# Mutating a nanobody against a Microcystis tetratricopeptide repeat protein

The target was a tetratricopeptide repeat protein from Microcystis, or possibly one domain of it: MSVWGKSSYSRYVRGKFSYNFRGEIYKRQKRYPEALQDYQKLLELDEKNLIAITNIGLIHYEQGDLNLASSQFQKSLEINPQSAENQLALAVTLYRQGNTGKAIKLAKSALKIDPEFSQVETLQKNLWGDKIIADARKLLSQL

The starting binder was a nanobody (VHH) of 113 residues: DVQLQASGGGSVQAGGSLRLSCVASQNIVSRFYMGWYRQVPGSQRERVALIFQSDTDYAGSVEGRFTISRDNAKNSIYLQMNNLKPEDSAVYYCRAFRYGDYWGQGTQVTVSS

Predicted structure:
């Protein structure tokens, strides 16, 4: 049984933490409608919650909704321009949309903030999905 | 292989305060769900407080009296326990979980009437 199935998370965990935690479980299971519902509840509690906004963008990316993904990553960067994760996620989205020049510039900026994001393992630890990781590998190889 | 070291337990009279600390051997505090659990003999471990990034969660029995916090630079979490009651007496364990599941060795808290 995975660590997610053995979590000590109980029915007494409520609020922002519980919506994030359950949203991550649903996202790992690729139950995207349920994950989105939980992250949207998190935003009702905290409308500028970067964890929720970022995860909604990541889910949209896995669903192939690149414009919606881009919108979420841009919203995250309006709140925190120094987010290496969201800079790289937007860079990968731009790359997939064919805007390679801007993508490379933004990816380099992200890696100046946090060089660990050059590692696929870091993306996996941040629960990035298979599609965005595959595209990130391609973009990162061109830096 | 993450190691967690809990400390700060002790004996205190009801109404008193204690502060628990938990230090991780690796830089994980910003990336893991972390928190405190407690156990009395003969019972299962129960959740006390959890933290992930800036979000926190508390058991109802401790809400308003206990505060979980973190210090990413020291790779540590803390539990400030105020207005302690005899019912808070237990062994307190810190936990880190997300990509693995790690427990510290416990620290005893004893609250006397």

Residues are numbered sequentially along each chain, without an antibody numbering scheme. Every structure here was predicted, and every effect was computed from the modelled interface rather than measured.

The site lay mostly on helices, where the target offered hydrophobic Phe17, Phe21 and Ile51 among polar Lys16, Asn20 and Glu24. The binder approached with all three complementarity-determining regions (CDRs). Its CDR1 placed Tyr33 against target Phe17 and Phe21, its CDR2 covered target Lys16, Phe17 and Ile51, and its CDR3 reached target Val3, Trp4, Phe21, Glu24 and Lys125. Each mutant was made from and compared with the working design, meaning the best design up to that point.

## 1. Arg98Asn

Predicted binding after Arg98Asn was worse than that of the working design. Arg98, in the binder's CDR3, had rested against target Trp4 and formed a salt bridge with target Glu24. The mutant could not be placed reliably, so its contacts were unknown. Asparagine is short and neutral, and probably supplied neither the reach nor the charge of arginine.

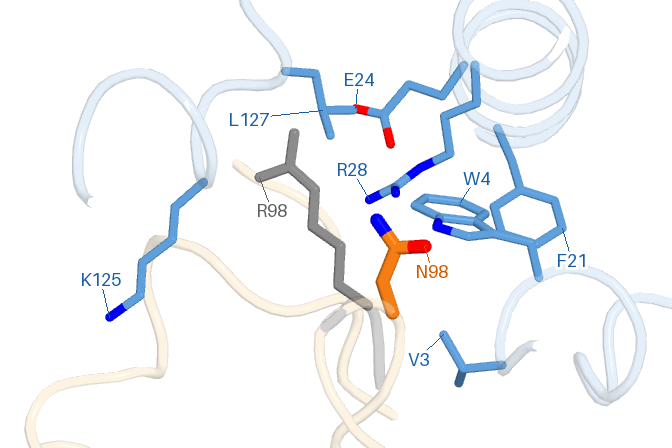
Arg98Asn overlaid on the earlier pose, with the old side chain gray, the new one orange and target residues, including Trp4, Glu24 and Arg28, blue. Each close-up shows one of several predicted models, with close polar atoms joined by dashes; some don't hold up in repeat predictions, and the text doesn't count them.

## 2. Asp55Val

The Asp55Val mutant was expected to bind less tightly than the working design. In CDR2, Asp55 had touched target Lys16 and Phe17 and made a salt bridge with the lysine, although it also lay near the negative charge of target Asp46. No dependable pose emerged with valine. Its short, branched side chain may have given up the salt bridge without reaching enough surface to compensate.

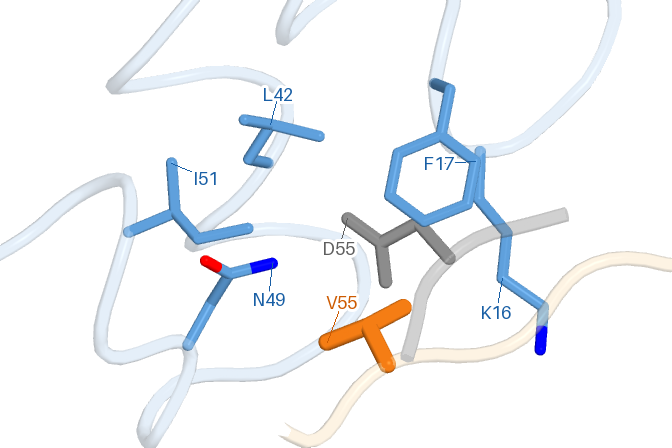
Asp55Val beside target Lys16, Phe17, Leu42, Asn49 and Ile51.

## 3. Arg98Met

With Arg98Met, the nanobody ranked below the working design in predicted binding, and its position on the target was uncertain. Methionine is long and flexible and could in principle imitate arginine's packing against target Trp4, but it cannot form a salt bridge with target Glu24. Together with the asparagine result, this suggested that the charged tip mattered. Arg98 was retained.

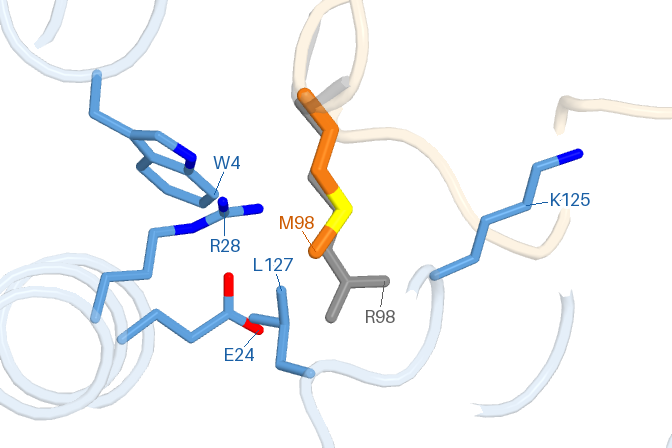
Arg98Met overlaid on the earlier pose, near target Trp4, Glu24 and Arg28.

## 4. Tyr33Val

Tyr33Val brought a loss in computed affinity. The binder's Tyr33 had packed against target Trp4, Phe17, Phe21 and Glu24 while hydrogen bonding to target Asn20 and Glu24. The mutant gave no trustworthy complex to inspect. Valine has neither an aromatic ring nor a hydroxyl, so lost packing, lost hydrogen bonds or both could have been responsible.

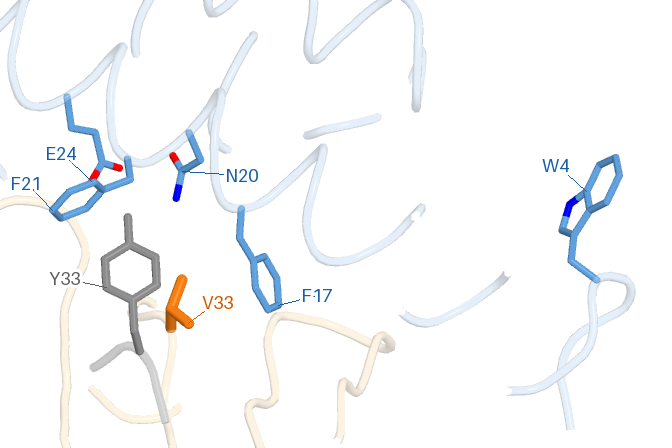
Tyr33Val among target Trp4, Phe17, Asn20, Phe21 and Glu24.

## 5. Tyr33Ile

Tyr33Ile was predicted to be detrimental, and it too left the pose unresolved. Isoleucine offers more hydrophobic surface than valine, but it has no flat ring to lay against the target's aromatic residues and no side-chain group to bond with target Asn20 or Glu24. Hydrophobicity alone appeared insufficient at this CDR1 position.

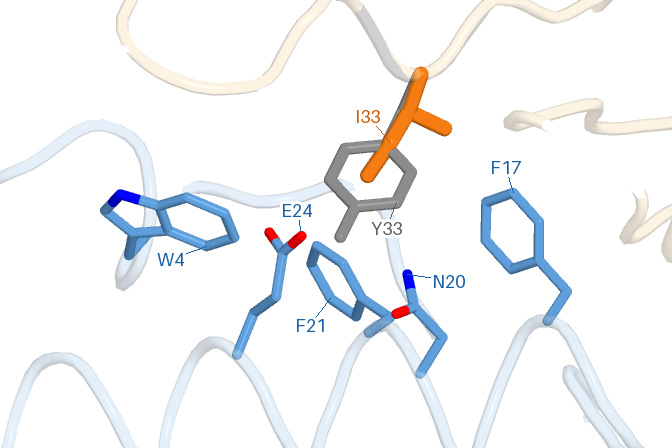
Tyr33Ile superimposed on the earlier pose, with target Trp4, Phe17, Asn20, Phe21 and Glu24.

## 6. Asp101Trp

Asp101Trp left the nanobody a weaker predicted binder. Asp101, in CDR3, had contacted only target Val3, and the mutant had no reliable placement. That modest contact did not explain the loss. Tryptophan's bulk may have crowded the interface or altered the loop's shape, and the aspartate stayed.

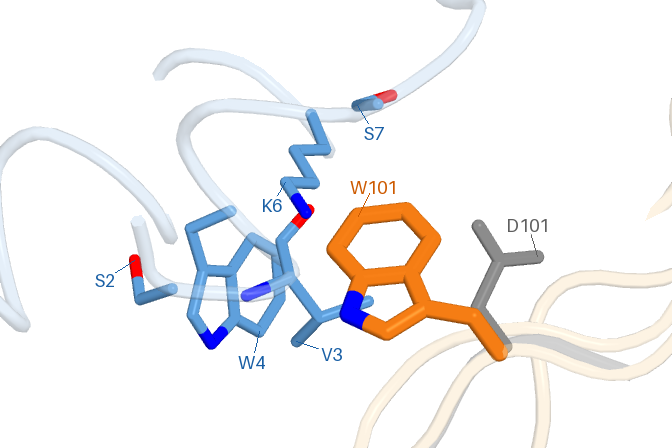
Asp101Trp overlaid on the earlier pose, near target Val3, Trp4 and Lys6.

## 7. Tyr33Asn

Modelled binding after Tyr33Asn was poorer than that of the working design, which was still the starting nanobody. Again no convincing pose was found. Asparagine can make hydrogen bonds, but it was probably too short to reach target Asn20 and Glu24 as tyrosine had, or to fill the space beside target Phe17 and Phe21. Polarity alone seemed insufficient too.

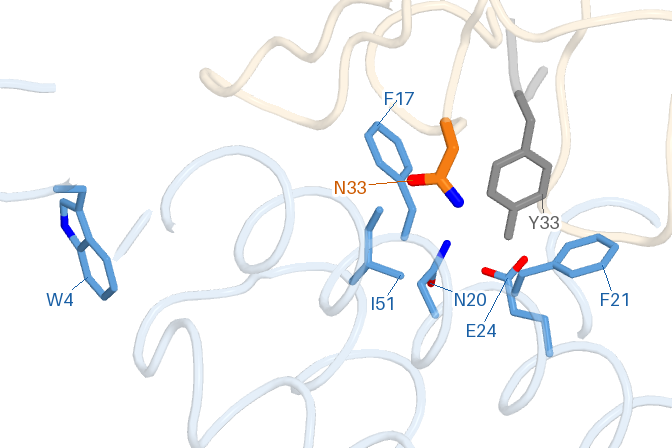
Tyr33Asn with target residues including Phe17, Asn20, Phe21 and Glu24.

## 8. Leu50Thr

The Leu50Thr mutant was predicted to bind more tightly than the working design. This CDR2 position lay against target Phe17 both before and after the mutation, so the contacts did not account for the gain. Threonine is smaller and more polar, and perhaps fitted more comfortably beside the ring. Thr50 was carried forward into the new working design.

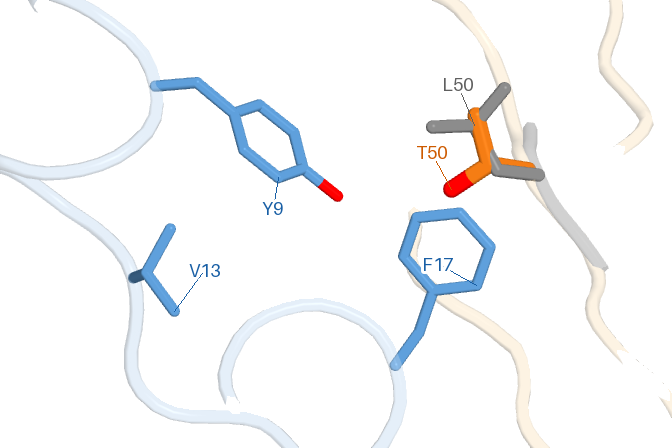
Leu50Thr beside target Tyr9, Val13 and Phe17.

## 9. Asp55Leu

With Asp55Leu, the nanobody ranked far above the working design in predicted binding. The binder's Asp55 had still held its salt bridge to target Lys16 near target Asp46, and in this background it also hydrogen bonded to target Asn49. Leucine surrendered those polar bonds, kept the packing against target Lys16 and Phe17, and extended it to target Asn20 and Ile51.

Relief of the repulsion from target Asp46 may have helped, but valine had also removed the charge and fared worse. The likelier distinction was shape: leucine branches farther from the backbone and can reach surface that valine cannot. Leu55 joined Thr50 in the working design.

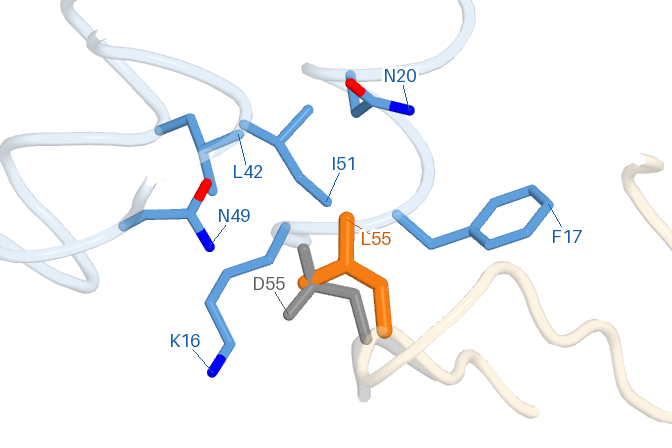
Asp55Leu with target residues including Lys16, Phe17, Asn20 and Ile51.

## 10. Thr56Ile

Thr56Ile produced essentially no change in computed affinity. Threonine and isoleucine alike only grazed target Phe17 from this CDR2 position, which probably left the added hydrophobic surface little to cover. The pose shifted, and the binder's Asp57 gained a hydrogen bond to the backbone of target Ser18, with no evident net benefit. The mutation was not kept.

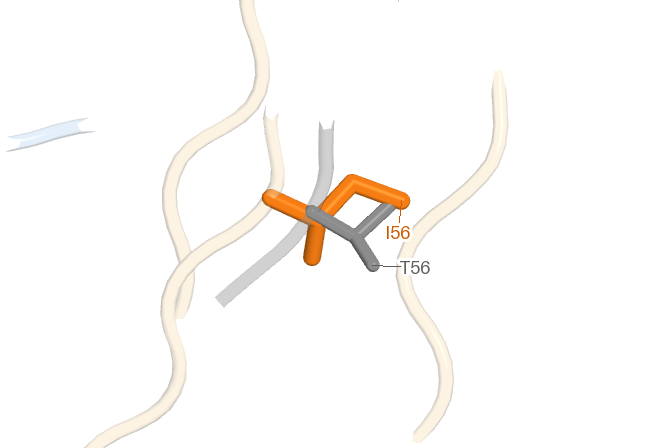
Thr56Ile, with no target residue near enough to be drawn.

## 11. Phe52Ser

The prediction for Phe52Ser was strongly unfavorable. Phe52, in CDR2, had pressed against target Phe17, Asn20 and Ile51, the same patch that the binder's Leu55 had reached. The serine mutant could not be positioned with confidence. Replacing a large ring with a small polar group probably hollowed out this largely hydrophobic cluster, and Phe52 remained.

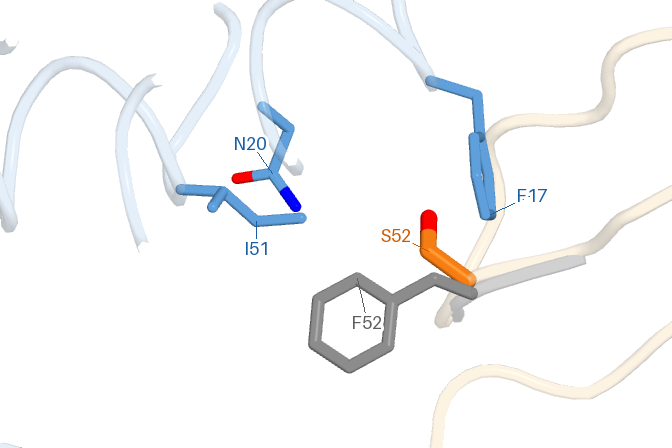
Phe52Ser superimposed on the earlier pose, beside target Phe17, Asn20 and Ile51.

## 12. Arg31Tyr

Arg31Tyr made the nanobody a stronger predicted binder. Arg31, in CDR1, had made no consistent contact with the target, whereas tyrosine settled against target Lys125. An aromatic ring can lie along the hydrocarbon stem of a lysine without the repulsion that an arginine would bring, which plausibly explained the gain. The working design now carried Tyr31, Thr50 and Leu55.

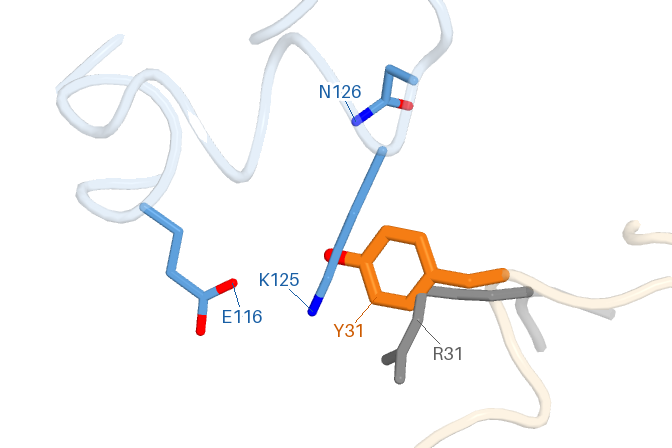
Arg31Tyr near target Glu116, Lys125 and Asn126.

## 13. Tyr99Leu

Predicted binding after Tyr99Leu was on par with that of the working design. In CDR3, Tyr99 had leaned on target Lys125 and hydrogen bonded to its backbone. Leucine lost that bond but touched both Lys125 and Leu127 of the target.

Elsewhere, the binder's Arg98 picked up a hydrogen bond to the backbone of target Lys125 and no longer lay near the like charge of target Arg28. The binder's Phe52 also regained a contact with target Asn20 that the working design had lacked. These changes may have offset the lost bond, and Tyr99 was retained.

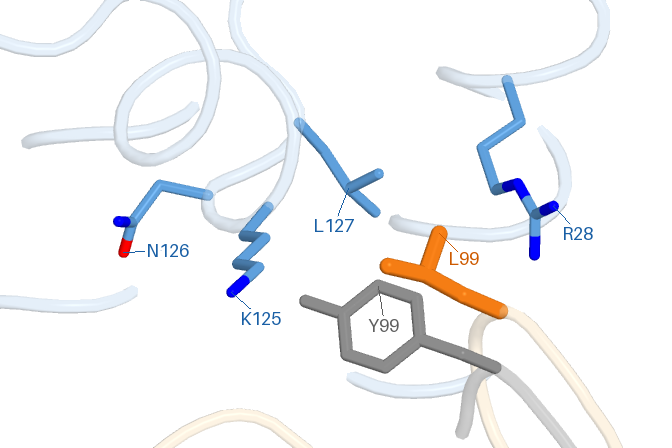
Tyr99Leu beside target Arg28, Lys125, Asn126 and Leu127.

## 14. Tyr33Ser

The Tyr33Ser mutant was expected to bind far less tightly than the working design. The binder's Tyr33 had continued to pack against target Phe17, Phe21 and Glu24 and to hydrogen bond with target Asn20 and Glu24, while the mutant yielded no credible pose. Serine keeps a hydroxyl but holds it close to the backbone. As with valine, isoleucine and asparagine, the loss suggested a need for the ring and its distant hydroxyl together, and the mutation was dropped.

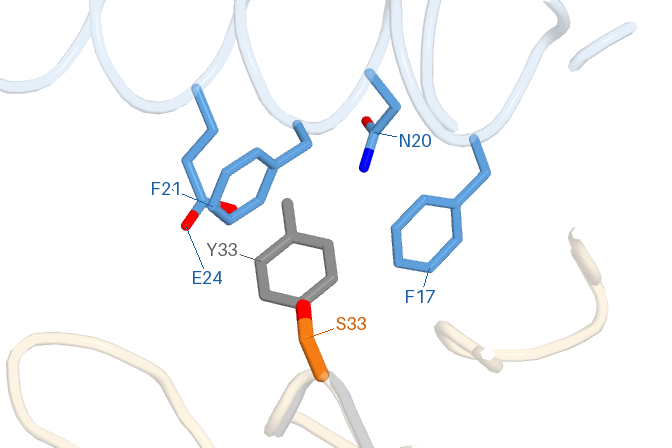
Tyr33Ser overlaid on the earlier pose, among target Phe17, Asn20, Phe21 and Glu24.

## 15. Leu55Phe

With Leu55Phe, the nanobody fell far below the working design in predicted binding. Phenylalanine kept leucine's contacts with target Lys16, Phe17, Asn20 and Ile51 and added target Leu42 and Asn49, so the contacts alone did not explain the drop. The larger, rigid ring may have touched more while fitting less well. Read alongside valine, it suggested a narrow range of acceptable shapes here, and Leu55 stayed.

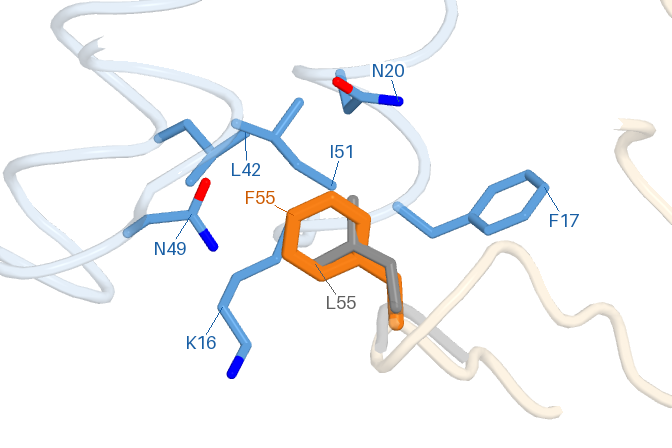
Leu55Phe among target Lys16, Phe17, Asn20, Leu42, Asn49 and Ile51.

## 16. Gln53Gly

Gln53Gly lowered the computed affinity. Gln53, in CDR2, had rested on target Ile51, whereas glycine made no lasting contact. Removing the side chain probably cost that packing and may also have loosened the loop that carried the binder's Phe52 and Leu55. Gln53 was kept.

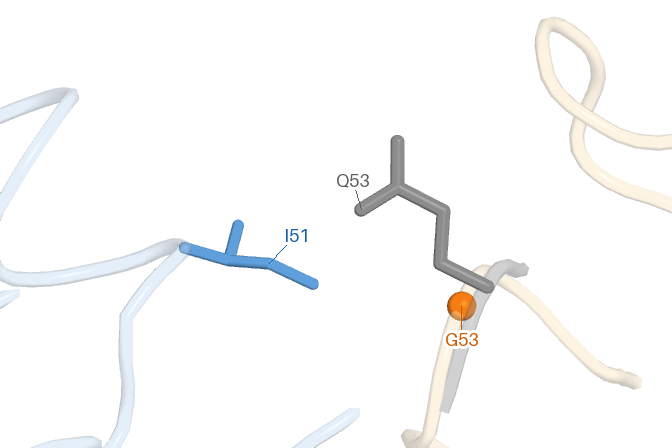
Gln53Gly beside target Ile51.

## The final design

The best design overall combined Arg31Tyr, Leu50Thr and Asp55Leu. Its predicted binding was far better than that of the starting nanobody, and its interface was modelled with confidence.

Final sequence: DVQLQASGGGSVQAGGSLRLSCVASQNIVSYFYMGWYRQVPGSQRERVATIFQSLTDYAGSVEGRFTISRDNAKNSIYLQMNNLKPEDSAVYYCRAFRYGDYWGQGTQVTVSS

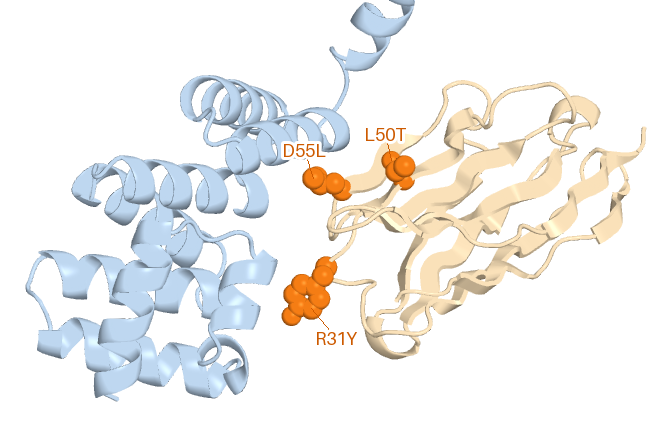
The whole final complex, with the target pale blue, the binder pale orange and the side chains that differ from the start as orange spheres.

## What this target wants from a binder

The predictions favored close packing around target Phe17, Phe21 and Ile51, supported by polar bonds to target Asn20 and Glu24. On the binder, this meant a tyrosine at 33 for both ring and hydroxyl, a large hydrophobic ring at 52, and an arginine at 98 to pair with target Glu24. At binder position 55 they preferred the intermediate size of leucine, even at the price of a salt bridge.

Around that core, they favored threonine over leucine at binder position 50, a side chain at 53 able to reach target Ile51, and tyrosine at 31 against target Lys125. Binder position 56 accepted threonine or isoleucine, and 99 accepted tyrosine or leucine.

The predictions argued against shrinking the binder's rings at 33 and 52, neutralizing 98, putting valine or phenylalanine at 55, and introducing glycine at 53 or tryptophan at 101. Added hydrophobic surface appeared to help only where its shape matched the target.